# Side-chain swaps in a nanobody against an archaeal DUF3368 protein

The target is a DUF3368 domain-containing protein from Archaea: MKKYLAVSNAGPLIHLSKVSLLFLLRKLYGKVAVPLEVKVEVVDKGKEKGFLDAYIVEEAIGNWIEIVRVEIPSRLAEISEGIGLKKAEAKVIYFAFKNNITALLDDLPARDLARRLGVKVRGSLGVIVESLKNGFISKKEALKAVDDLSDIMYLSVDVYRLVKREIENFRF

Starting nanobody, numbered sequentially: QVQLQESGGGLVQAGGSLRLSCAASGNTDSSRPRGWYRQAPGKEREFVAGISWYGTFYADSVKGRFTISRDNAKNTVYLQMNSLKPEDTAVYYCAAQRGKGRGYYWGQGTQVTVSS

Predicted complex (target, then binder):
């Protein structure tokens, strides 16, 4: 049995916390791994600036979010730097690749790299859709969640409409 | 657009209590996390207390003395401040998360002055 079913970058942690839906990660994955660099960005730096989502994520740490240390091969570090990825993003992708688990990523370049490596990717909107499919939230709640996320993260109109349609058309 | 209005500040002797209120209006969402911050003269704004889906959170300096709560029907967040100390003297701001990014809507602030 794998110790973790997912590893998360900053985006999903911040976005889901801002709309009070971080708990869905626990429901979907049980324990979620977070690289130290992601924790520093979200919690340590977030608390320095007084961001409320930092305190929400911090409370989950030591409960169902576990901090992991990740070392990446030099070649992956070079590729990531070349496409403008942060060190933390590269560590999320590598950890997901090595452990054959889901990478939770919202940033398009990070998602694209992960997919090219054969890593399963899920963003904040994907968490909402998967939660609906697992019966953790209703269709009405999923539609509200997509609207709430559209207020706080950068989404294209095409992605927004596609996701709303998928939810509206979902059947058990 | 969210508008926040604090009330309940004032002058109080050390050991006393105050209750701050923060009413939100405009395009509000009662499910969003809300918080209290404070800024003493010559210092940076610092976190005091927060309330979210998962519960409440407090700065170490106020734990056991301050309690944050919310009344969703009134879209109002409260800060009950007990056992006040002179170092609690500050302008207290309530905050609600903005849209994109990690910024906040801020209230105008309410002065709390604790005399010895």
């Amino acid at each position: 049995m794998k110790k973790y079913l997912a590893v998360s970058n900053a985006g999903p942690l911040i976005h889901l916390s801002k709309v009070s839906l971080l708990f869905l990660l626990r429901k979907l994955y049980g324990k979620v791994a977070v690289p130290l660099e992601v924790k520093v960005e979200v919690v340590d730096k977030g608390k320095e600036k007084g961001f409320l989502d930092a305190y929400i994520v911090e409370e989950a740490i030591g409960n169902w979010i576990e901090i992991v240390r990740v070392e990446i091969p030099s070649r992956l570090a070079e590729i990531s730097e070349g496409i403008g990825l942060k060190k933390a993003e590269a560590k999320v992708i590598y950890f997901a690749f090595k452990n054959n688990i889901t990478a939770l990523l919202d940033d398009l370049p990070a998602r694209d790299l992960a997919r090219r490596l054969g890593v399963k990717v899920r963003g904040s909107l994907g968490v909402i859709v998967e939660s609906l499919k697992n019966g953790f939230i209703s269709k009405k709640e999923a539609l509200k969640a997509v609207d709430d996320l559209s207020d706080i993260m950068y989404l294209s109109v095409d992605v927004y409409r596609l996701v709303k349609r998928e939810i509206e058309n979902f059947r058990f | 657009q969210v508008q926040l209005q604090e009330s309940g500040g004032g002058l109080v002797q050390a050991g006393g209590s105050l209750r701050l209120s923060c009413a939100a209006s405009g395009n509000t969402d009662s499910s969003r996390p809300r918080g209290w911050y404070r800024q003493a003269p010559g210092k940076e704004r610092e976190f005091v207390a927060g309330i979210s889906w998962y519960g409440t959170f407090y700065a170490d300096s106020v734990k056991g003395r301050f309690t944050i709560s919310r009344d969703n029907a009134k879209n109002t967040v409260y800060l009950q401040m007990n056992s006040l100390k002179p170092e609690d003297t500050a302008v207290y701001y309530c905050a609600a998360q903005r849209g994109k990014g990690r910024g906040y809507y801020w209230g105008q602030g309410t002065q709390v002055t604790v005399s010895s």

All structures and binding outcomes here are computed predictions, not measurements.

## CDR1 and its neighbors

Trial 1, R32N in CDR1, is predicted to weaken binding. The binder's Arg32 forms a salt bridge with the target's Asp151, which a short, neutral asparagine cannot replace. That loss is a plausible cause, though the variant has no reliable pose to inspect.

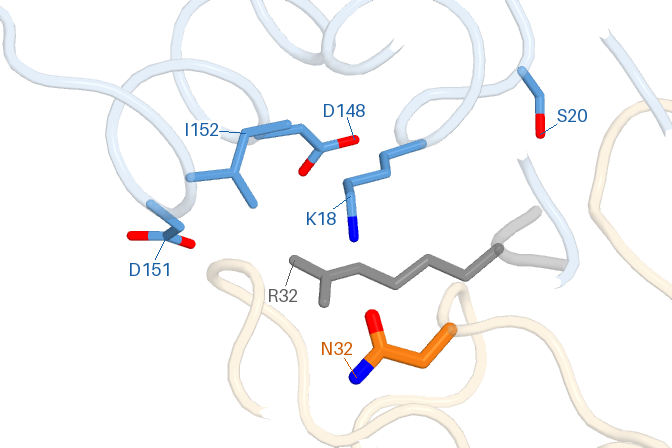
R32N near target Asp148 and Asp151, with the old side chain gray, the new one orange and target residues blue. Each close-up shows one of several predicted models, with close polar atoms joined by dashes; a bond that most other predictions lack is treated as absent in the text.

Trial 2 combines S31E (CDR1), G50W and W53L (CDR2), and Q97K (CDR3), and is expected to hurt. Originally, the binder's Gln97 rests against target Lys18, and its Gly50 grazes target Leu52. Lysine could repel the former and tryptophan crowd the latter, but the pose is too uncertain to tell. The starting design remains the current lead.

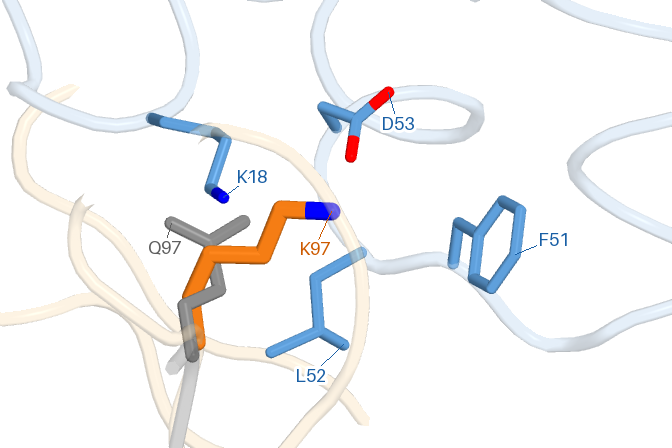
Q97K, overlaid on the earlier pose, near target Lys18 and Asp53.

## The CDR3 base and the CDR2 edge

Trial 3, Y104N in CDR3, is predicted to strengthen binding greatly. Tyr104 lies across the target's Gly50, Phe51 and Leu52, hydrogen bonding to the backbone there. Asparagine keeps only the bond to Gly50, while the binder's Gln97 gains contact with target Leu52 and Asp53. Removing the bulky ring may let CDR3 settle better, despite some contacts lost elsewhere. This becomes the current lead.

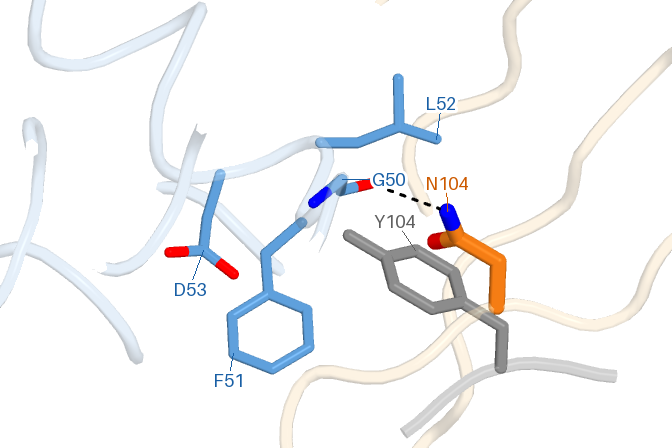
Y104N beside target Gly50, Phe51 and Leu52.

In trial 4, R32K, F57Y, A95V and K100H are together computed to be strongly unfavorable. In the current lead, CDR2's Phe57 sits on target Tyr55 and Ile56, and CDR3's Lys100 against target Asp151. Histidine would largely give up a positive charge beside that acid, but with no dependable pose, the blame cannot be assigned.

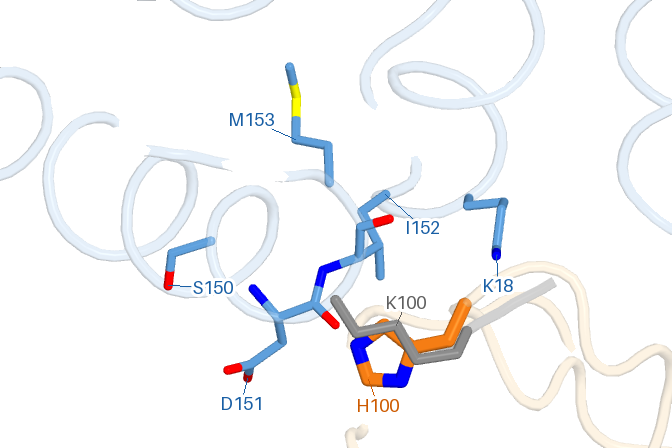
K100H, overlaid on the earlier pose, near target Asp151 and Ile152.

Trial 5 pairs S52D and Y54R in CDR2 and is predicted to be beneficial. The binder's Asp52 meets target Ser20, which serine only brushes, and aspartate is a good acceptor for a hydroxyl. Arg54 lies against target Phe23 as tyrosine does, and framework Tyr37 gains contact with target Tyr55. Neither swap can be credited alone, and both carry forward.

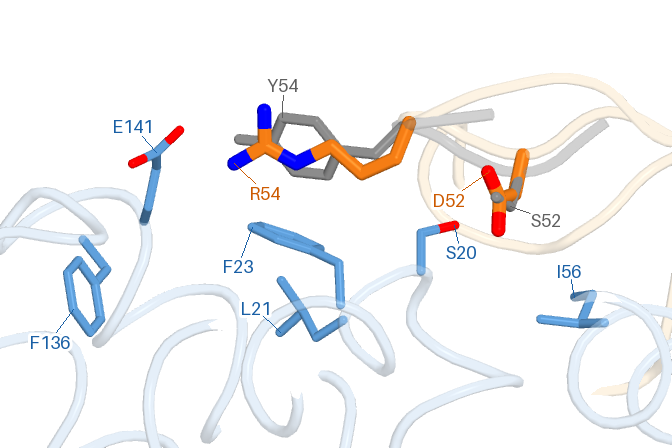
S52D and Y54R near target Ser20 and Phe23.

## Around the target's Lys18 and Asp53

Trial 6, with R32G, W53F, F57A and Q97F, is predicted to destabilize the complex severely. The binder's Gln97 hydrogen bonds to target Asp53, which phenylalanine cannot do, and alanine at 57 removes the ring covering target Tyr55 and Ile56. Either could matter, although no trustworthy pose emerges.

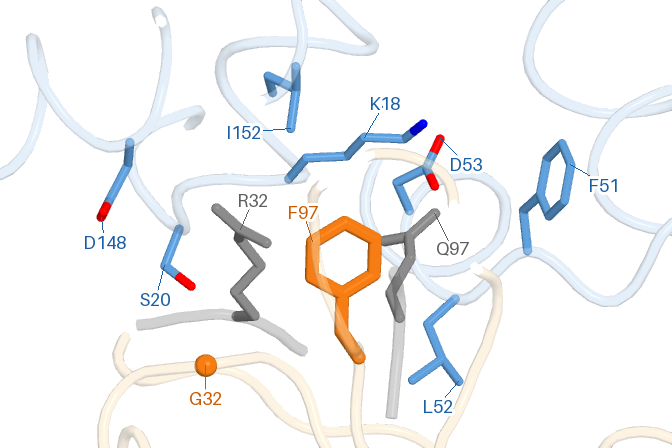
Q97F and R32G, with target Lys18, Asp53 and Asp148.

Trial 7 makes S31H, R54Y, R98Y and R102V, and is expected to hurt badly. CDR3's Arg102 lies on the target's Ile14 and Phe51, hydrogen bonds to the Val42 backbone and forms a salt bridge with Asp53. Of these, valine retains only Phe51. The binder's backbone at 98, 99 and 101 also releases target Lys18, with only a new bond from Val102 in exchange. A loosened CDR3 is the likely problem.

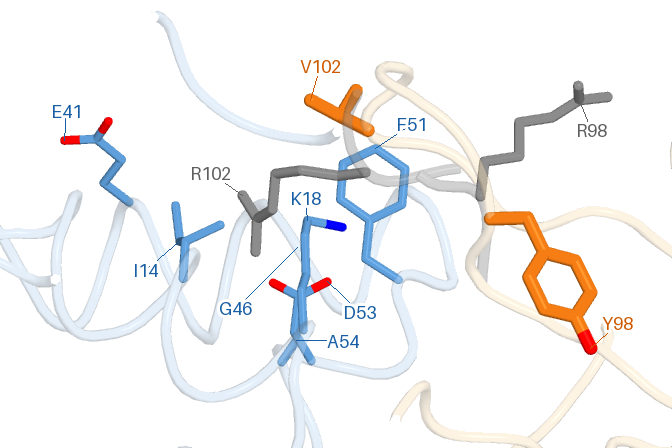
R102V and R98Y, with target Ile14, Lys18, Phe51 and Asp53.

Trial 8 brings P33I, W53A, K100S and G101T, a set predicted to stabilize the complex. CDR1's Ile33 keeps proline's contacts with target Leu52 and Ile56, a natural fit for an aliphatic chain, and trades Lys18 for Asp53. The binder's Ala53 and Thr101 preserve backbone bonds to target Ser20 and Lys18, respectively. Ser100 gives up lysine's hold on target Asp151, but the binder's Arg32 gains a salt bridge with target Asp148. The swaps enter the current lead together, their individual contributions unresolved.

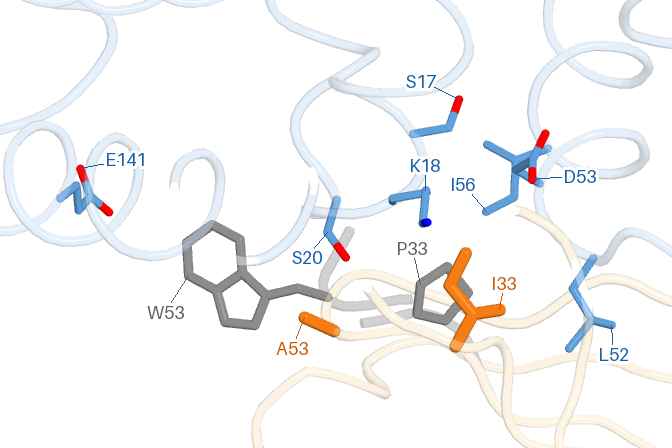
P33I and W53A near target Ser20, Leu52 and Ile56.

For trial 9, A53V, R54H, S100T and R102G are computed to be highly unfavorable. Glycine strips away Arg102's side chain, and with it the salt bridge to target Asp53 and the cover over Ile14. The binder's Arg32 also leaves target Asp148. New contacts, including Thr100 against target Asp151, apparently cannot compensate.

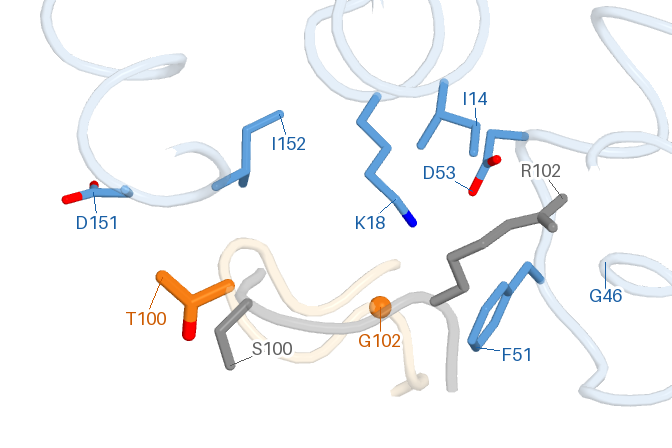
R102G and S100T, with target Ile14, Asp53 and Asp151.

Trial 10, A95W with R102L in CDR3, is predicted to weaken binding sharply. Leucine is hydrophobic but cannot reproduce arginine's polar bonds, and tryptophan may not fit where Ala95 just grazes target Leu52. Without a credible pose, both remain suspects.

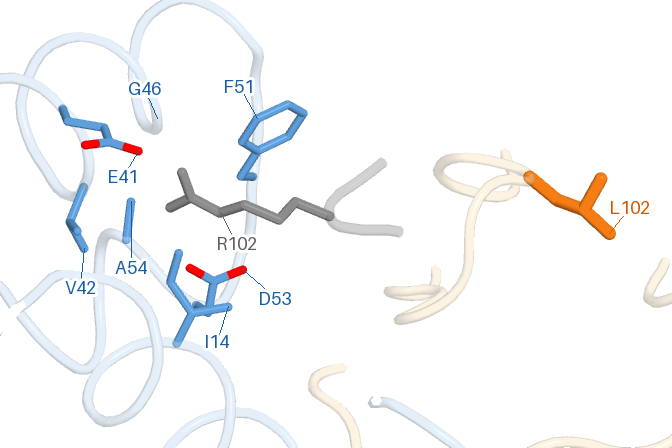
R102L, overlaid on the earlier pose, near target Ile14, Phe51 and Asp53.

Trial 11 introduces R34F, G55S, Q97M and G103D, and is predicted to be deleterious. Binder positions 34, 55 and 103 have little or no target contact before or after. Met97 fills glutamine's place against target Lys18, Leu52 and Asp53 but loses the hydrogen bond to Asp53, suggesting that filling the space is not enough. The binder's Arg32 again loses its bridge to target Asp148, which may contribute.

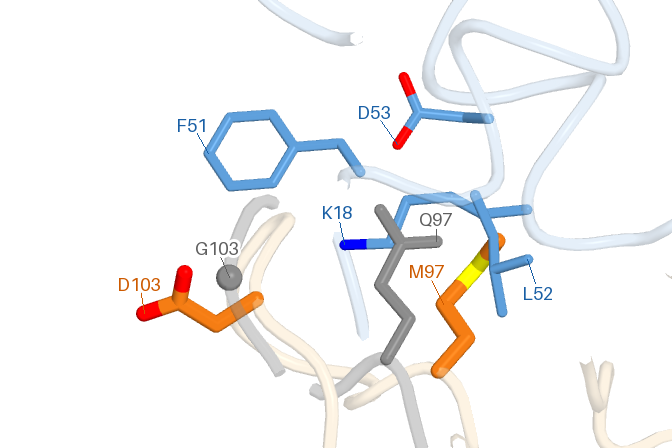
Q97M and G103D near target Phe51, Leu52 and Asp53.

In trial 12, I33F, R98Y, G99S and R102I are expected to hurt substantially. The pose shifts, and Ile102 lands on target Ile152, away from arginine's site. Binder positions 98 and 99 lose their backbone bonds to target Lys18, Arg32 loses its bridge to target Asp151, and framework Tyr37 leaves target Gly50. Salt bridges gained elsewhere do not seem to offset this.

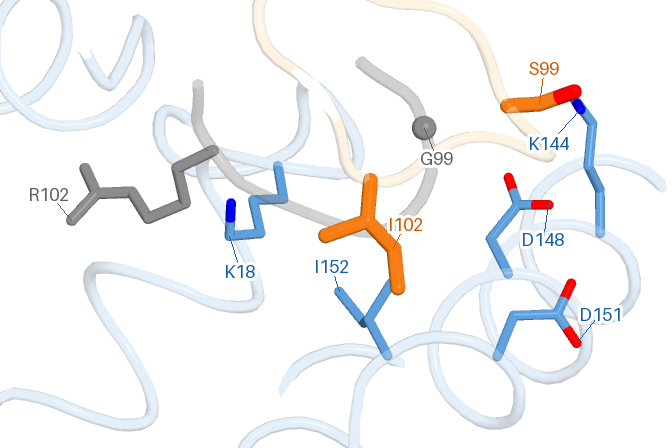
R102I and G99S, with the old binder overlaid on the new pose, near target Lys18 and Ile152.

Trial 13 combines I33V, G35V, T101I and G103E, and is predicted to be strongly deleterious. Valine shortens the binder's reach from position 33 toward target Leu52 and Ile56. The replaced glycines, at 35 in CDR1 and 103 in CDR3, skim target Leu52 and Phe51, where side chains might crowd. This is conjecture, since the variant's placement is uncertain.

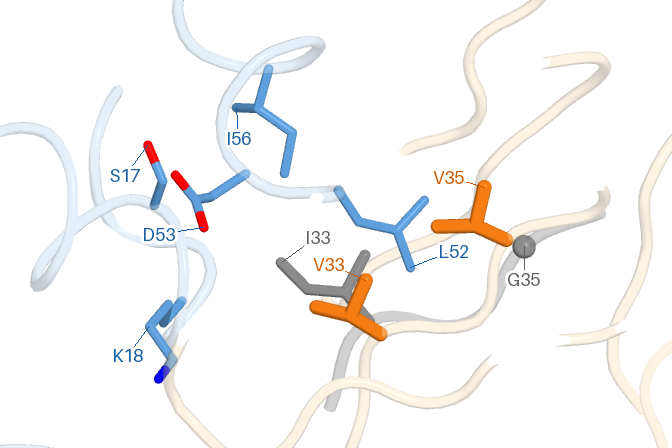
I33V and G35V, overlaid on the earlier pose, near target Leu52 and Ile56.

## The CDR3 tip and the Ser20–Phe23 patch

Trial 14, S100N, is predicted to be neutral, so serine stays. The binder's Ser100 only brushes target Lys18, Asp151 and Ile152, and asparagine only Lys18. Such a peripheral position plausibly accepts either small polar residue.

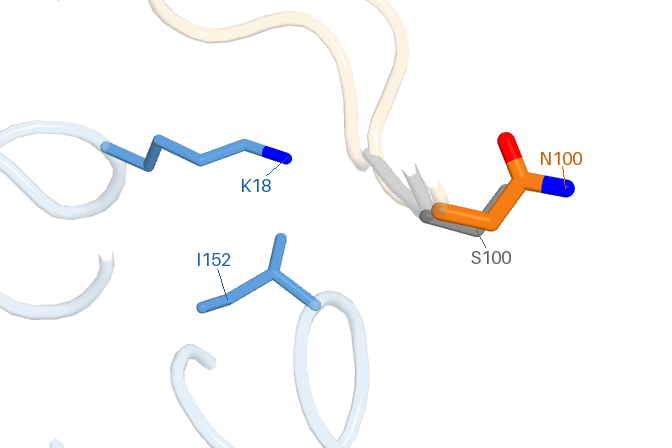
S100N near target Lys18 and Ile152.

Trial 15, R54L with Q97H, is computed to be very unfavorable. The binder's Leu54 keeps target Phe23 but loses Ser20. His97 still hydrogen bonds to target Asp53, yet no longer packs against it or Leu52, perhaps because a rigid ring fits less well than glutamine. The bridge from binder Arg32 to target Asp148 also disappears.

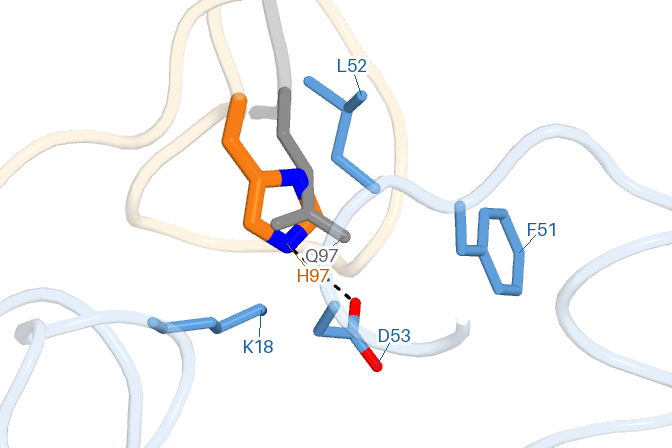
Q97H beside target Lys18, Leu52 and Asp53.

Trial 16, A53G with R54I, is predicted to leave binding about the same, and the current lead stands. The binder's Gly53 keeps the backbone bond to target Ser20, and Ile54 still touches target Phe23. Binder Asp52 exchanges its bond to Ser20 for contact with target Ile56. Tolerance of an aliphatic residue at 54 suggests, without proving, that Q97H is the costlier swap in trial 15.

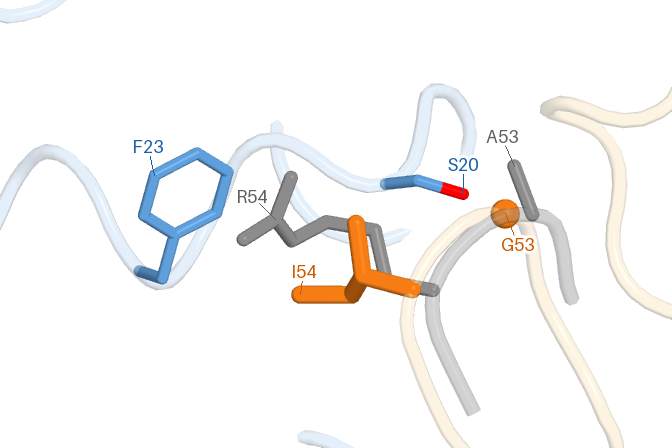
R54I and A53G beside target Ser20 and Phe23.

## The complex as a whole

The best design comes from trial 8 and carries P33I, S52D, W53A, Y54R, K100S, G101T and Y104N. It is predicted to bind far better than the start, with a confidently modelled interface.

Final sequence: QVQLQESGGGLVQAGGSLRLSCAASGNTDSSRIRGWYRQAPGKEREFVAGIDARGTFYADSVKGRFTISRDNAKNTVYLQMNSLKPEDTAVYYCAAQRGSTRGNYWGQGTQVTVSS

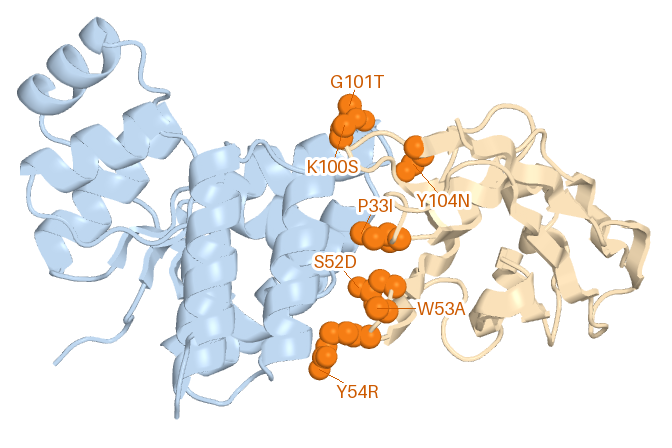
The final complex, with the target pale blue, the binder pale orange and side chains that differ from the start as orange spheres.

The predictions favor a CDR3 whose backbone at 98, 99 and 101 holds the target's Lys18, with Gln97 and Arg102 both engaging the target's Asp53. Arginine seems to suit 102 because it offers a long hydrophobic stem as well as a charge. Every variant replacing it fares much worse, though always alongside other swaps. The best-isolated preferences are a small polar asparagine over tyrosine at 104, and arginine over asparagine at 32, facing the target's acidic Asp148 and Asp151.

The target's Leu52, Tyr55 and Ile56 are best covered, in these models, by hydrophobic residues: the binder's Ile33, Tyr37, Phe47 and Phe57. Binder positions 53, 54 and 100 look more forgiving. The predictions argue against removing the positive charge at 32 or 102, replacing Gln97, loosening the backbone grip on Lys18 and, more tentatively, adding bulk where small binder residues skim the target's Phe51 and Leu52.